# A minibinder for a cyanobacterial helix-turn-helix protein

The target is a helix-turn-helix domain-containing protein from Cyanobacteriota.

Target sequence: MSNIRRITTRERHLILLYSNWDFSMTPTQFYAKWAVSYELIALICSRSDSTVRGWFRNGSNRRYPTHNDLLHLALMDFLLEHFEEIPEQVLHWLHLKHLE

Starting binder sequence: PSTRQRIIELYEVAIAAAEAGDFEAIRESLLDLLEELLQSSNRLYQGKAALLFLLSKAAAENDDPEETREGYLALFRALHRIAEASPPN

Folding the sequences together gives this model.
Amino acid sequence: MSNIRRITTRERHLILLYSNWDFSMTPTQFYAKWAVSYELIALICSRSDSTVRGWFRNGSNRRYPTHNDLLHLALMDFLLEHFEEIPEQVLHWLHLKHLE
Amino acid sequence: PSTRQRIIELYEVAIAAAEAGDFEAIRESLLDLLEELLQSSNRLYQGKAALLFLLSKAAAENDDPEETREGYLALFRALHRIAEASPPN
Repeated sequence: MSNIRRITTRERHLILLYSNWDFSMTPTQFYAKWAVSYELIALICSRSDSTVRGWFRNGSNRRYPTHNDLLHLALMDFLLEHFEEIPEQVLHWLHLKHLE
Repeated sequence: PSTRQRIIELYEVAIAAAEAGDFEAIRESLLDLLEELLQSSNRLYQGKAALLFLLSKAAAENDDPEETREGYLALFRALHRIAEASPPN
């Protein structure tokens, strides 16, 4: 009926590695290192300003980032740290070269 | 050989594949690199794995094989240079 492509053993292994990928950075660590506004952190994580402000609250009103939020911050941290070492052609491919 | 040494050698294989325009070999080299990088707790290796994932997505969306080959080659060369410049750990 349908021609569904089956994942290979190597592809299944890659999915498991990706699923257990612990590449993370907390909002506190990111803020301490880069000193960017909560608005910029919200943009990085695709979250509302209200959600991000909740990450920095103390006590029972504190919200916690999801794994995806931590991954976005870790990725942005890596890109910011190594921006000058990434070839411009790669940046264009990744749609990271914005209007200057 | 050390993890660092294995990764350097894997980049060399990947560069040769990209220079040859052998997309099957490029794909196999990507899988080898990702398997090695994702198993490491080294934060630098994790970031390099992230770049390889992003490049693979961009390559899947690109209709031009020569542009795709050049993109892979540029990234593999940059990552190889970074790996060689890092102190052994």

Every complex described here is a computed model, and every binding outcome is a prediction rather than a measurement.

## Binder helices 2 and 3 and the target's aromatic residues

The first variant is L55F, in helix 3 of the binder, where Leu55 rests against the target's Trp93. Relative to the starting design, predicted binding improves. Phe55 keeps Trp93 and also reaches the target's Val90, so the larger ring probably covers this nonpolar patch more fully. This variant becomes the reference, the best design so far, on which the next swap is made.

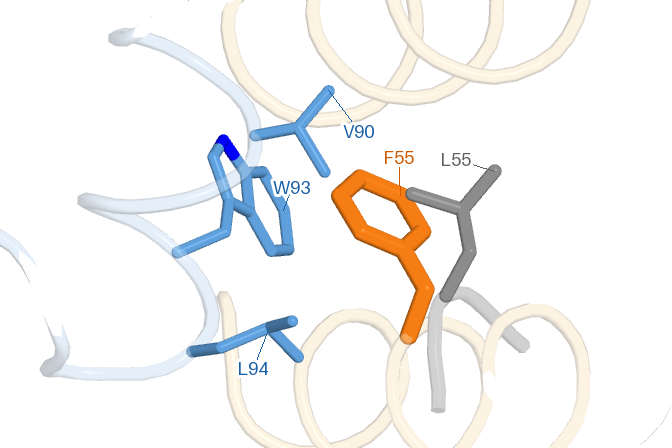
L55F with the target's Val90, Trp93 and Leu94; the old side chain is gray, the new one orange and target residues blue. Only one of the repeated predictions is pictured each time, with dashes for its possible hydrogen bonds; the text goes by what most predictions agree on, which may be fewer bonds.

L38M changes a helix 2 leucine that touches the target's Leu17 and Trp21. The predicted verdict is an improved binder. Met38 holds both and adds the target's Tyr18, while the binder's Gln46 settles against Trp21. Methionine is unbranched and flexible, which may let it fit between aromatic rings that leucine cannot reach together. The swap joins L55F in the reference.

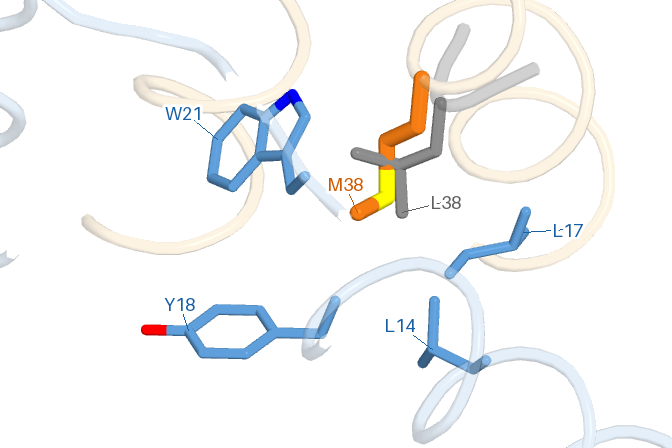
L38M with the target's Leu14, Leu17, Tyr18 and Trp21.

In helix 3, A50H replaces an alanine lying against the target's Trp21 and Phe23. Predicted affinity worsens sharply. The model cannot place this binder reliably, so there are no new contacts to read. A plausible explanation is that a polar ring does not fit where a methyl group sat. Ala50 stays.

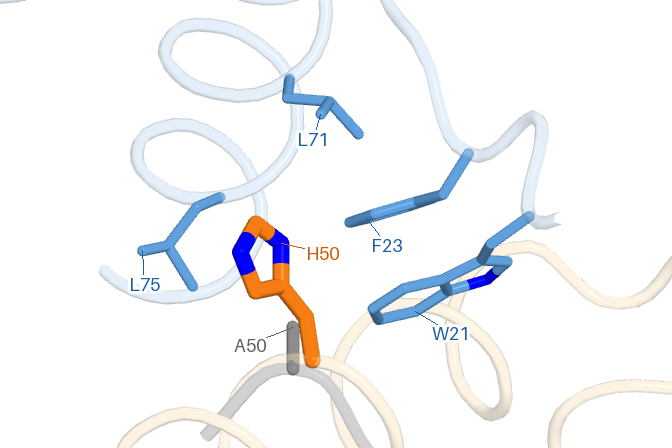
A50H with the target's Trp21, Phe23, Leu71 and Leu75.

F53L alters a helix 3 ring that contacts the target's Leu14, Tyr18 and Trp21. It is likely a wash. Leu53 retains Tyr18 and Trp21 but loses Leu14. Elsewhere, the binder's Glu35 gains a hydrogen bond to the target's His13, while the binder's Gln46 loses its bond to Trp21. A smaller nonpolar side chain seems adequate here, but the reference keeps Phe53.

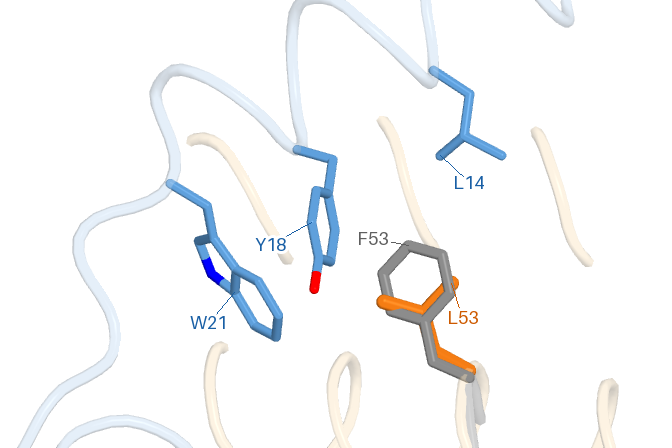
F53L with the target's Leu14, Tyr18 and Trp21.

G47A adds a methyl group to helix 3, where Gly47 only grazes the target's Phe23 and Phe78. Against the reference, predicted binding deteriorates greatly. Ala47 meets both rings, but the binder's Arg43 loses Phe23, and its Leu44 and Ile82 lose the target's His82. The methyl may act as a wedge, making local contacts while holding the surrounding surfaces apart. Gly47 is kept.

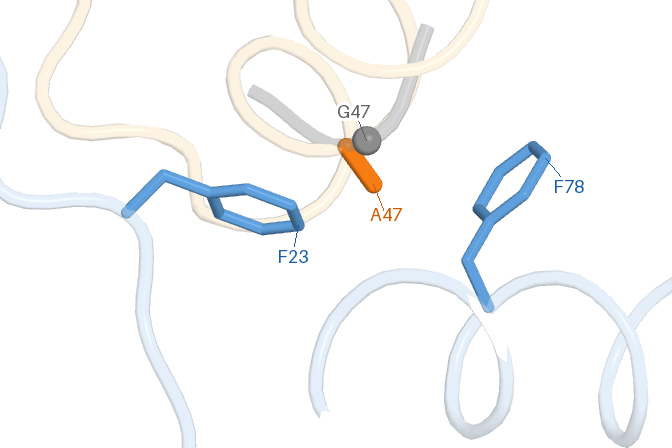
G47A with the target's Phe23 and Phe78.

## Around the target's Asp77 and Pro87

R43F replaces a helix 3 arginine that leans on the target's Phe23, hydrogen-bonds to the backbone of Ser24 and forms a salt bridge with Asp77. The computed verdict is an impaired binder. Phe43 touches the target's Phe23 and Ala74 but can make neither polar interaction, and the binder's Gln46 lets go of the target's Trp21. The added nonpolar contact apparently cannot repay these losses, and the swap is dropped.

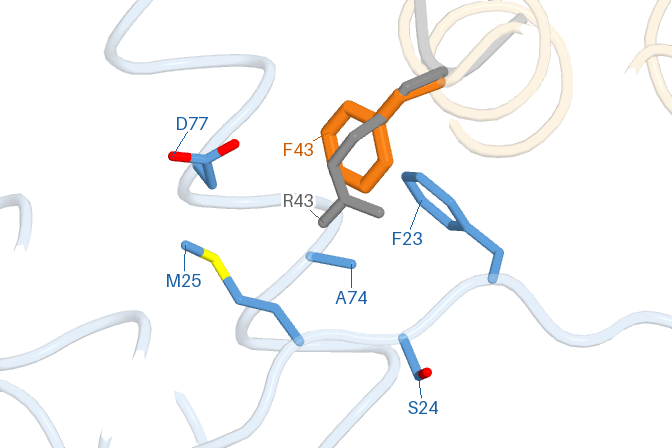
R43F with the target's Phe23, Ser24, Ala74 and Asp77.

R43Y puts a hydroxyl-bearing ring in place of the same arginine, with its links to the target's Phe23, Ser24 and Asp77. Modelled affinity worsens. Tyr43 keeps Phe23 and hydrogen-bonds to Asp77, but the Ser24 bond is gone. A neutral hydroxyl is probably only a partial substitute for arginine, which can pair with a negative charge and bond to backbone at once. Arg43 remains.

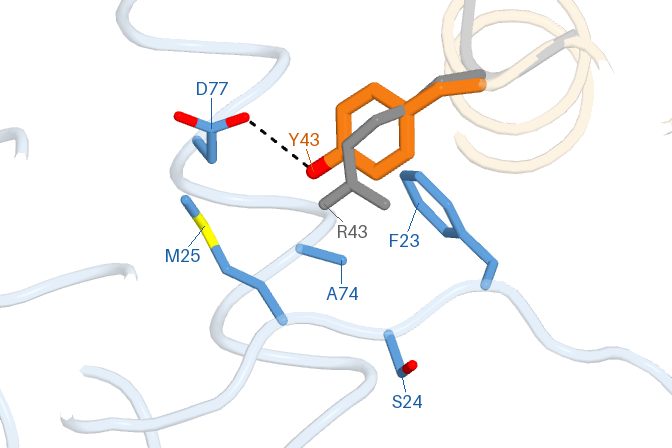
R43Y with the target's Phe23, Ser24, Ala74 and Asp77.

In helix 4, A78V enlarges an alanine that sits against the target's Pro87. This is likely a major setback. Val78 still touches Pro87 and gains no partner, while the binder's Arg43 and Gln46 lose contact with the target's Phe23 and Trp21, respectively. Those losses lie on another helix, suggesting that the branched side chain shifts how the whole binder sits. Valine also suits helices less well than alanine. Ala78 stays.

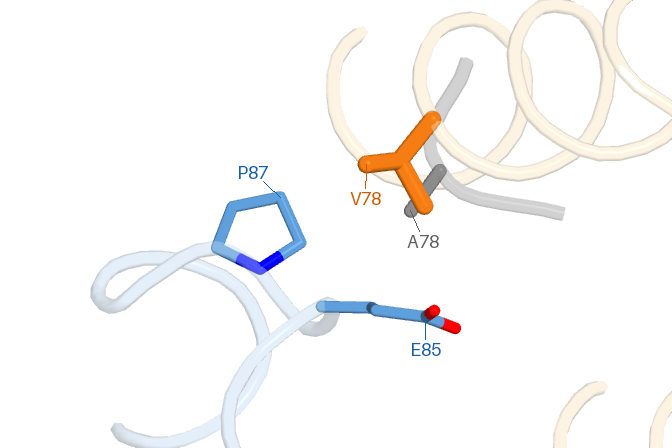
A78V with the target's Glu85 and Pro87.

## Along binder helix 3

L54F swaps a leucine that, in the current reference, touches the target's Leu94. Relative to that reference, predicted binding improves. Phe54 instead meets the target's Leu71, His72 and Leu75, and the binder's Ala50 and Leu51 gain the target's Leu75 and Val90, respectively. The benefit could come from a small resettling of the helix, and the contacts do not establish that the ring itself is needed. L54F is carried forward.

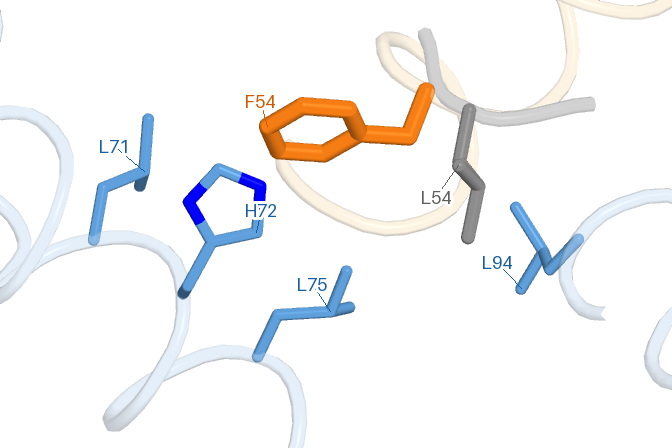
L54F with the target's Leu71, His72, Leu75 and Leu94.

K48Q removes the charge from a binder residue lying along the target's Phe78. The predicted verdict is an equivalent binder. Gln48 touches the same ring, which suggests that this contact uses the side chain's methylene groups more than its charged tip. The reference keeps Lys48.

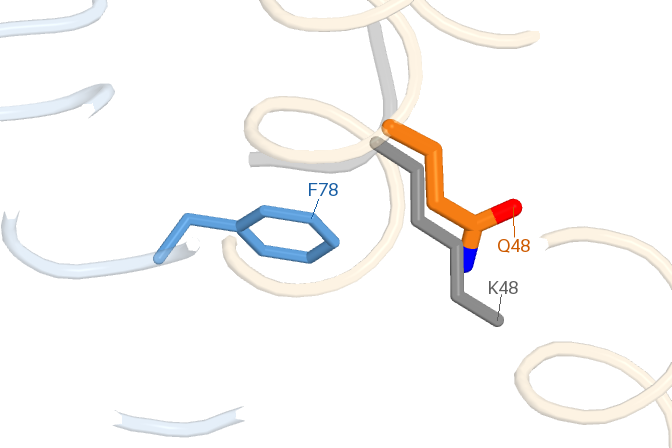
K48Q with the target's Phe78.

R43P returns to the binder's Arg43, which in this reference touches the target's Phe23 and bonds to the Ser24 backbone. Expected affinity falls steeply. Pro43 hardly reaches Phe23, and the binder's Leu34, Glu35 and Leu44 lose the target's Leu14, His13 and His82, respectively. Proline cannot donate a hydrogen bond and restricts the backbone, so it may disturb the helix as well as remove arginine's interactions. The swap is set aside.

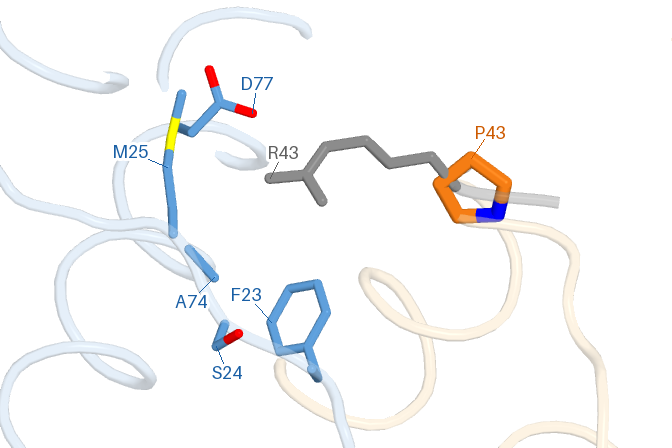
R43P with the target's Phe23, Ser24, Ala74 and Asp77.

## Along binder helix 2

R27T replaces an arginine that forms a salt bridge with the target's Glu11 but also lies near the target's positively charged Arg5. The swap is likely to make little difference. Thr27 has no lasting contact with the target. Giving up an attraction and a repulsion together may roughly cancel, which is why a salt bridge should be read with its surroundings. Arg27 stays.

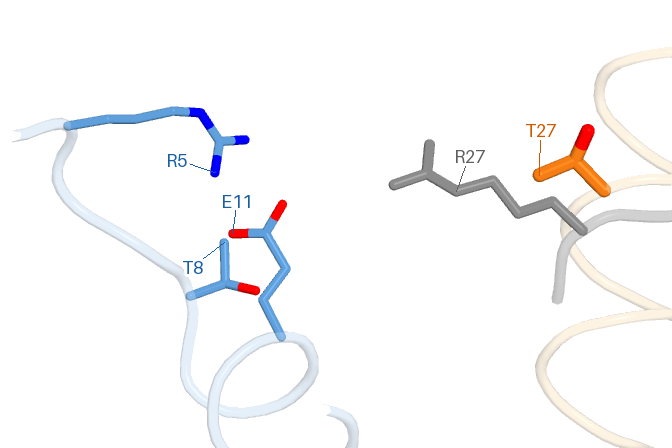
R27T with the target's Arg5, Thr8 and Glu11.

L37G removes the side chain of the binder's Leu37, which makes no consistent contact with the target. Compared with the reference, predicted binding improves. Gly37 only brushes the target's Trp21. The binder's Leu79 gains the target's Phe78, while other contacts disappear, including the hydrogen bond from the binder's Gln46 to Trp21. These changes do not explain the gain, and glycine usually destabilizes a helix. L37G enters the reference.

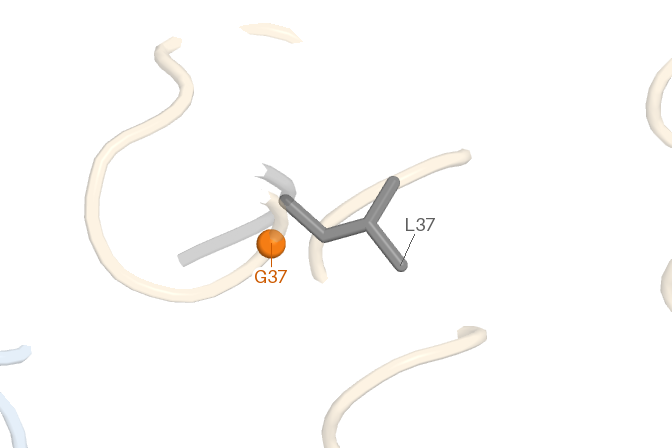
L37G, with no target residue near enough to be drawn.

## Facing the target's helix from Leu71 to Phe78

L79A shortens the binder's helix 4 leucine that now touches the target's Phe78. The modelled verdict is a severely impaired binder. Ala79 no longer holds any target residue, and the binder's Leu51 loses the target's Val90. Leucine may both cover Phe78 and support the binder's own packing behind the interface. Leu79 is retained.

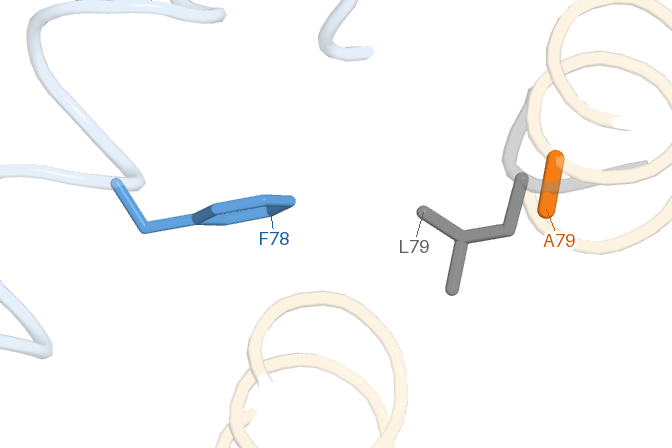
L79A with the target's Phe78.

A50E introduces an acidic side chain in helix 3, where Ala50 contacts the target's Trp21 and Phe23. Predicted affinity worsens greatly. Glu50 keeps both, reaches the target's Leu71 and Leu75, and hydrogen-bonds to the Leu75 backbone. Meanwhile, the binder's Arg43 loses its salt bridge to the target's Asp77, and the binder's Phe54 loses Leu71. Burying a charge probably costs more than the new contacts return, and as with histidine, the site seems ill suited to a larger polar group. Ala50 stays.

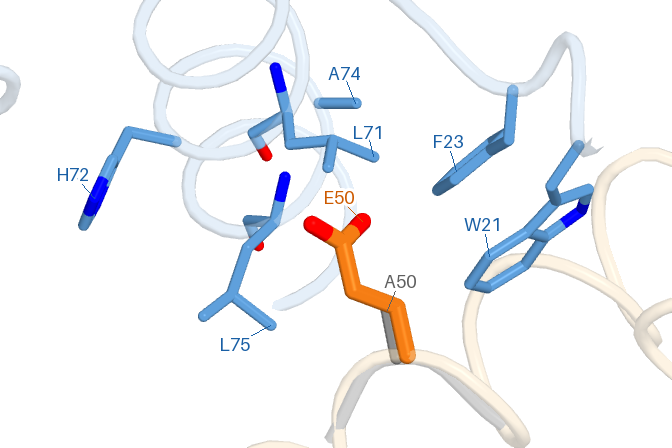
A50E with the target's Trp21, Phe23, Leu71 and Leu75.

F54A trims away the helix 3 ring that rests on the target's Leu71 and Leu75. It is likely a wash. Ala54 makes only glancing contact with the target's Leu75 and Leu94, and the binder's Leu51 loses the target's Val90. The ring therefore seems dispensable in this background, and the contacts do not explain why phenylalanine outranks leucine yet ties with alanine. The reference keeps Phe54.

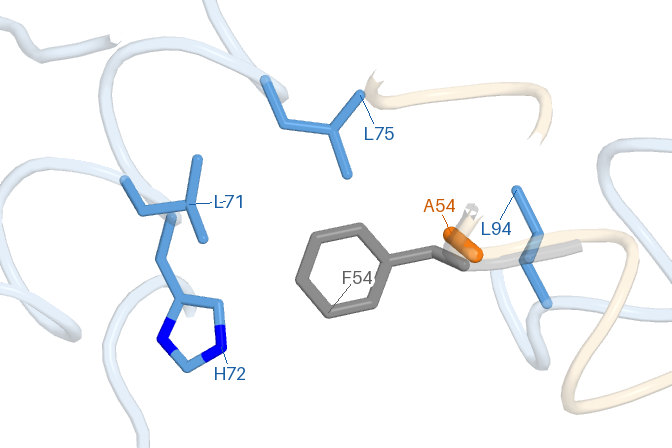
F54A with the target's Leu71, His72, Leu75 and Leu94.

## The interface as a whole

The best design overall is L37G/L38M/L54F/L55F, which is predicted to bind far better than the start and has a confidently modelled interface.

Its sequence: PSTRQRIIELYEVAIAAAEAGDFEAIRESLLDLLEEGMQSSNRLYQGKAALLFFFSKAAAENDDPEETREGYLALFRALHRIAEASPPN

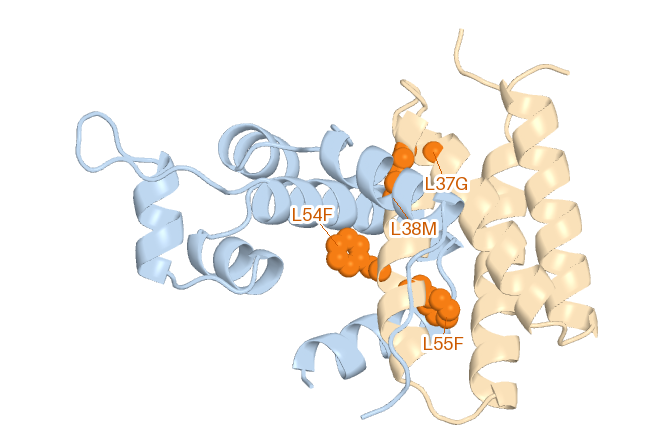
The whole final complex, with the target pale blue, the binder pale orange and side chains that differ from the start as orange spheres.

The predictions favor a largely nonpolar binding face centered on helix 3. Phenylalanine suits binder position 55, against the target's Val90 and Trp93, and flexible methionine suits position 38, among the target's Leu14, Leu17, Tyr18 and Trp21. Leucine is strongly preferred to alanine at 79, beside the target's Phe78. The binder's Leu51 also spans a broad nonpolar patch, and its Glu28, Asp32 and Glu35 pair with the target's Arg10, though no variant tests these.

At binder position 43 the predictions favor arginine, which reaches both the target's Ser24 backbone and Asp77. Where the surfaces come close, they favor the binder's small Gly47, Ala50 and Ala78. Glycine is also preferred to leucine at 37, for unclear reasons. Positions 27, 48 and 53 tolerate the swaps tried, and 54 accepts alanine about as well as phenylalanine.

The changes to avoid in the binder, according to these models, are added bulk at 47 or 78, large polar or charged groups at 50, aromatic rings or proline at 43, and shortening the side chain at 79.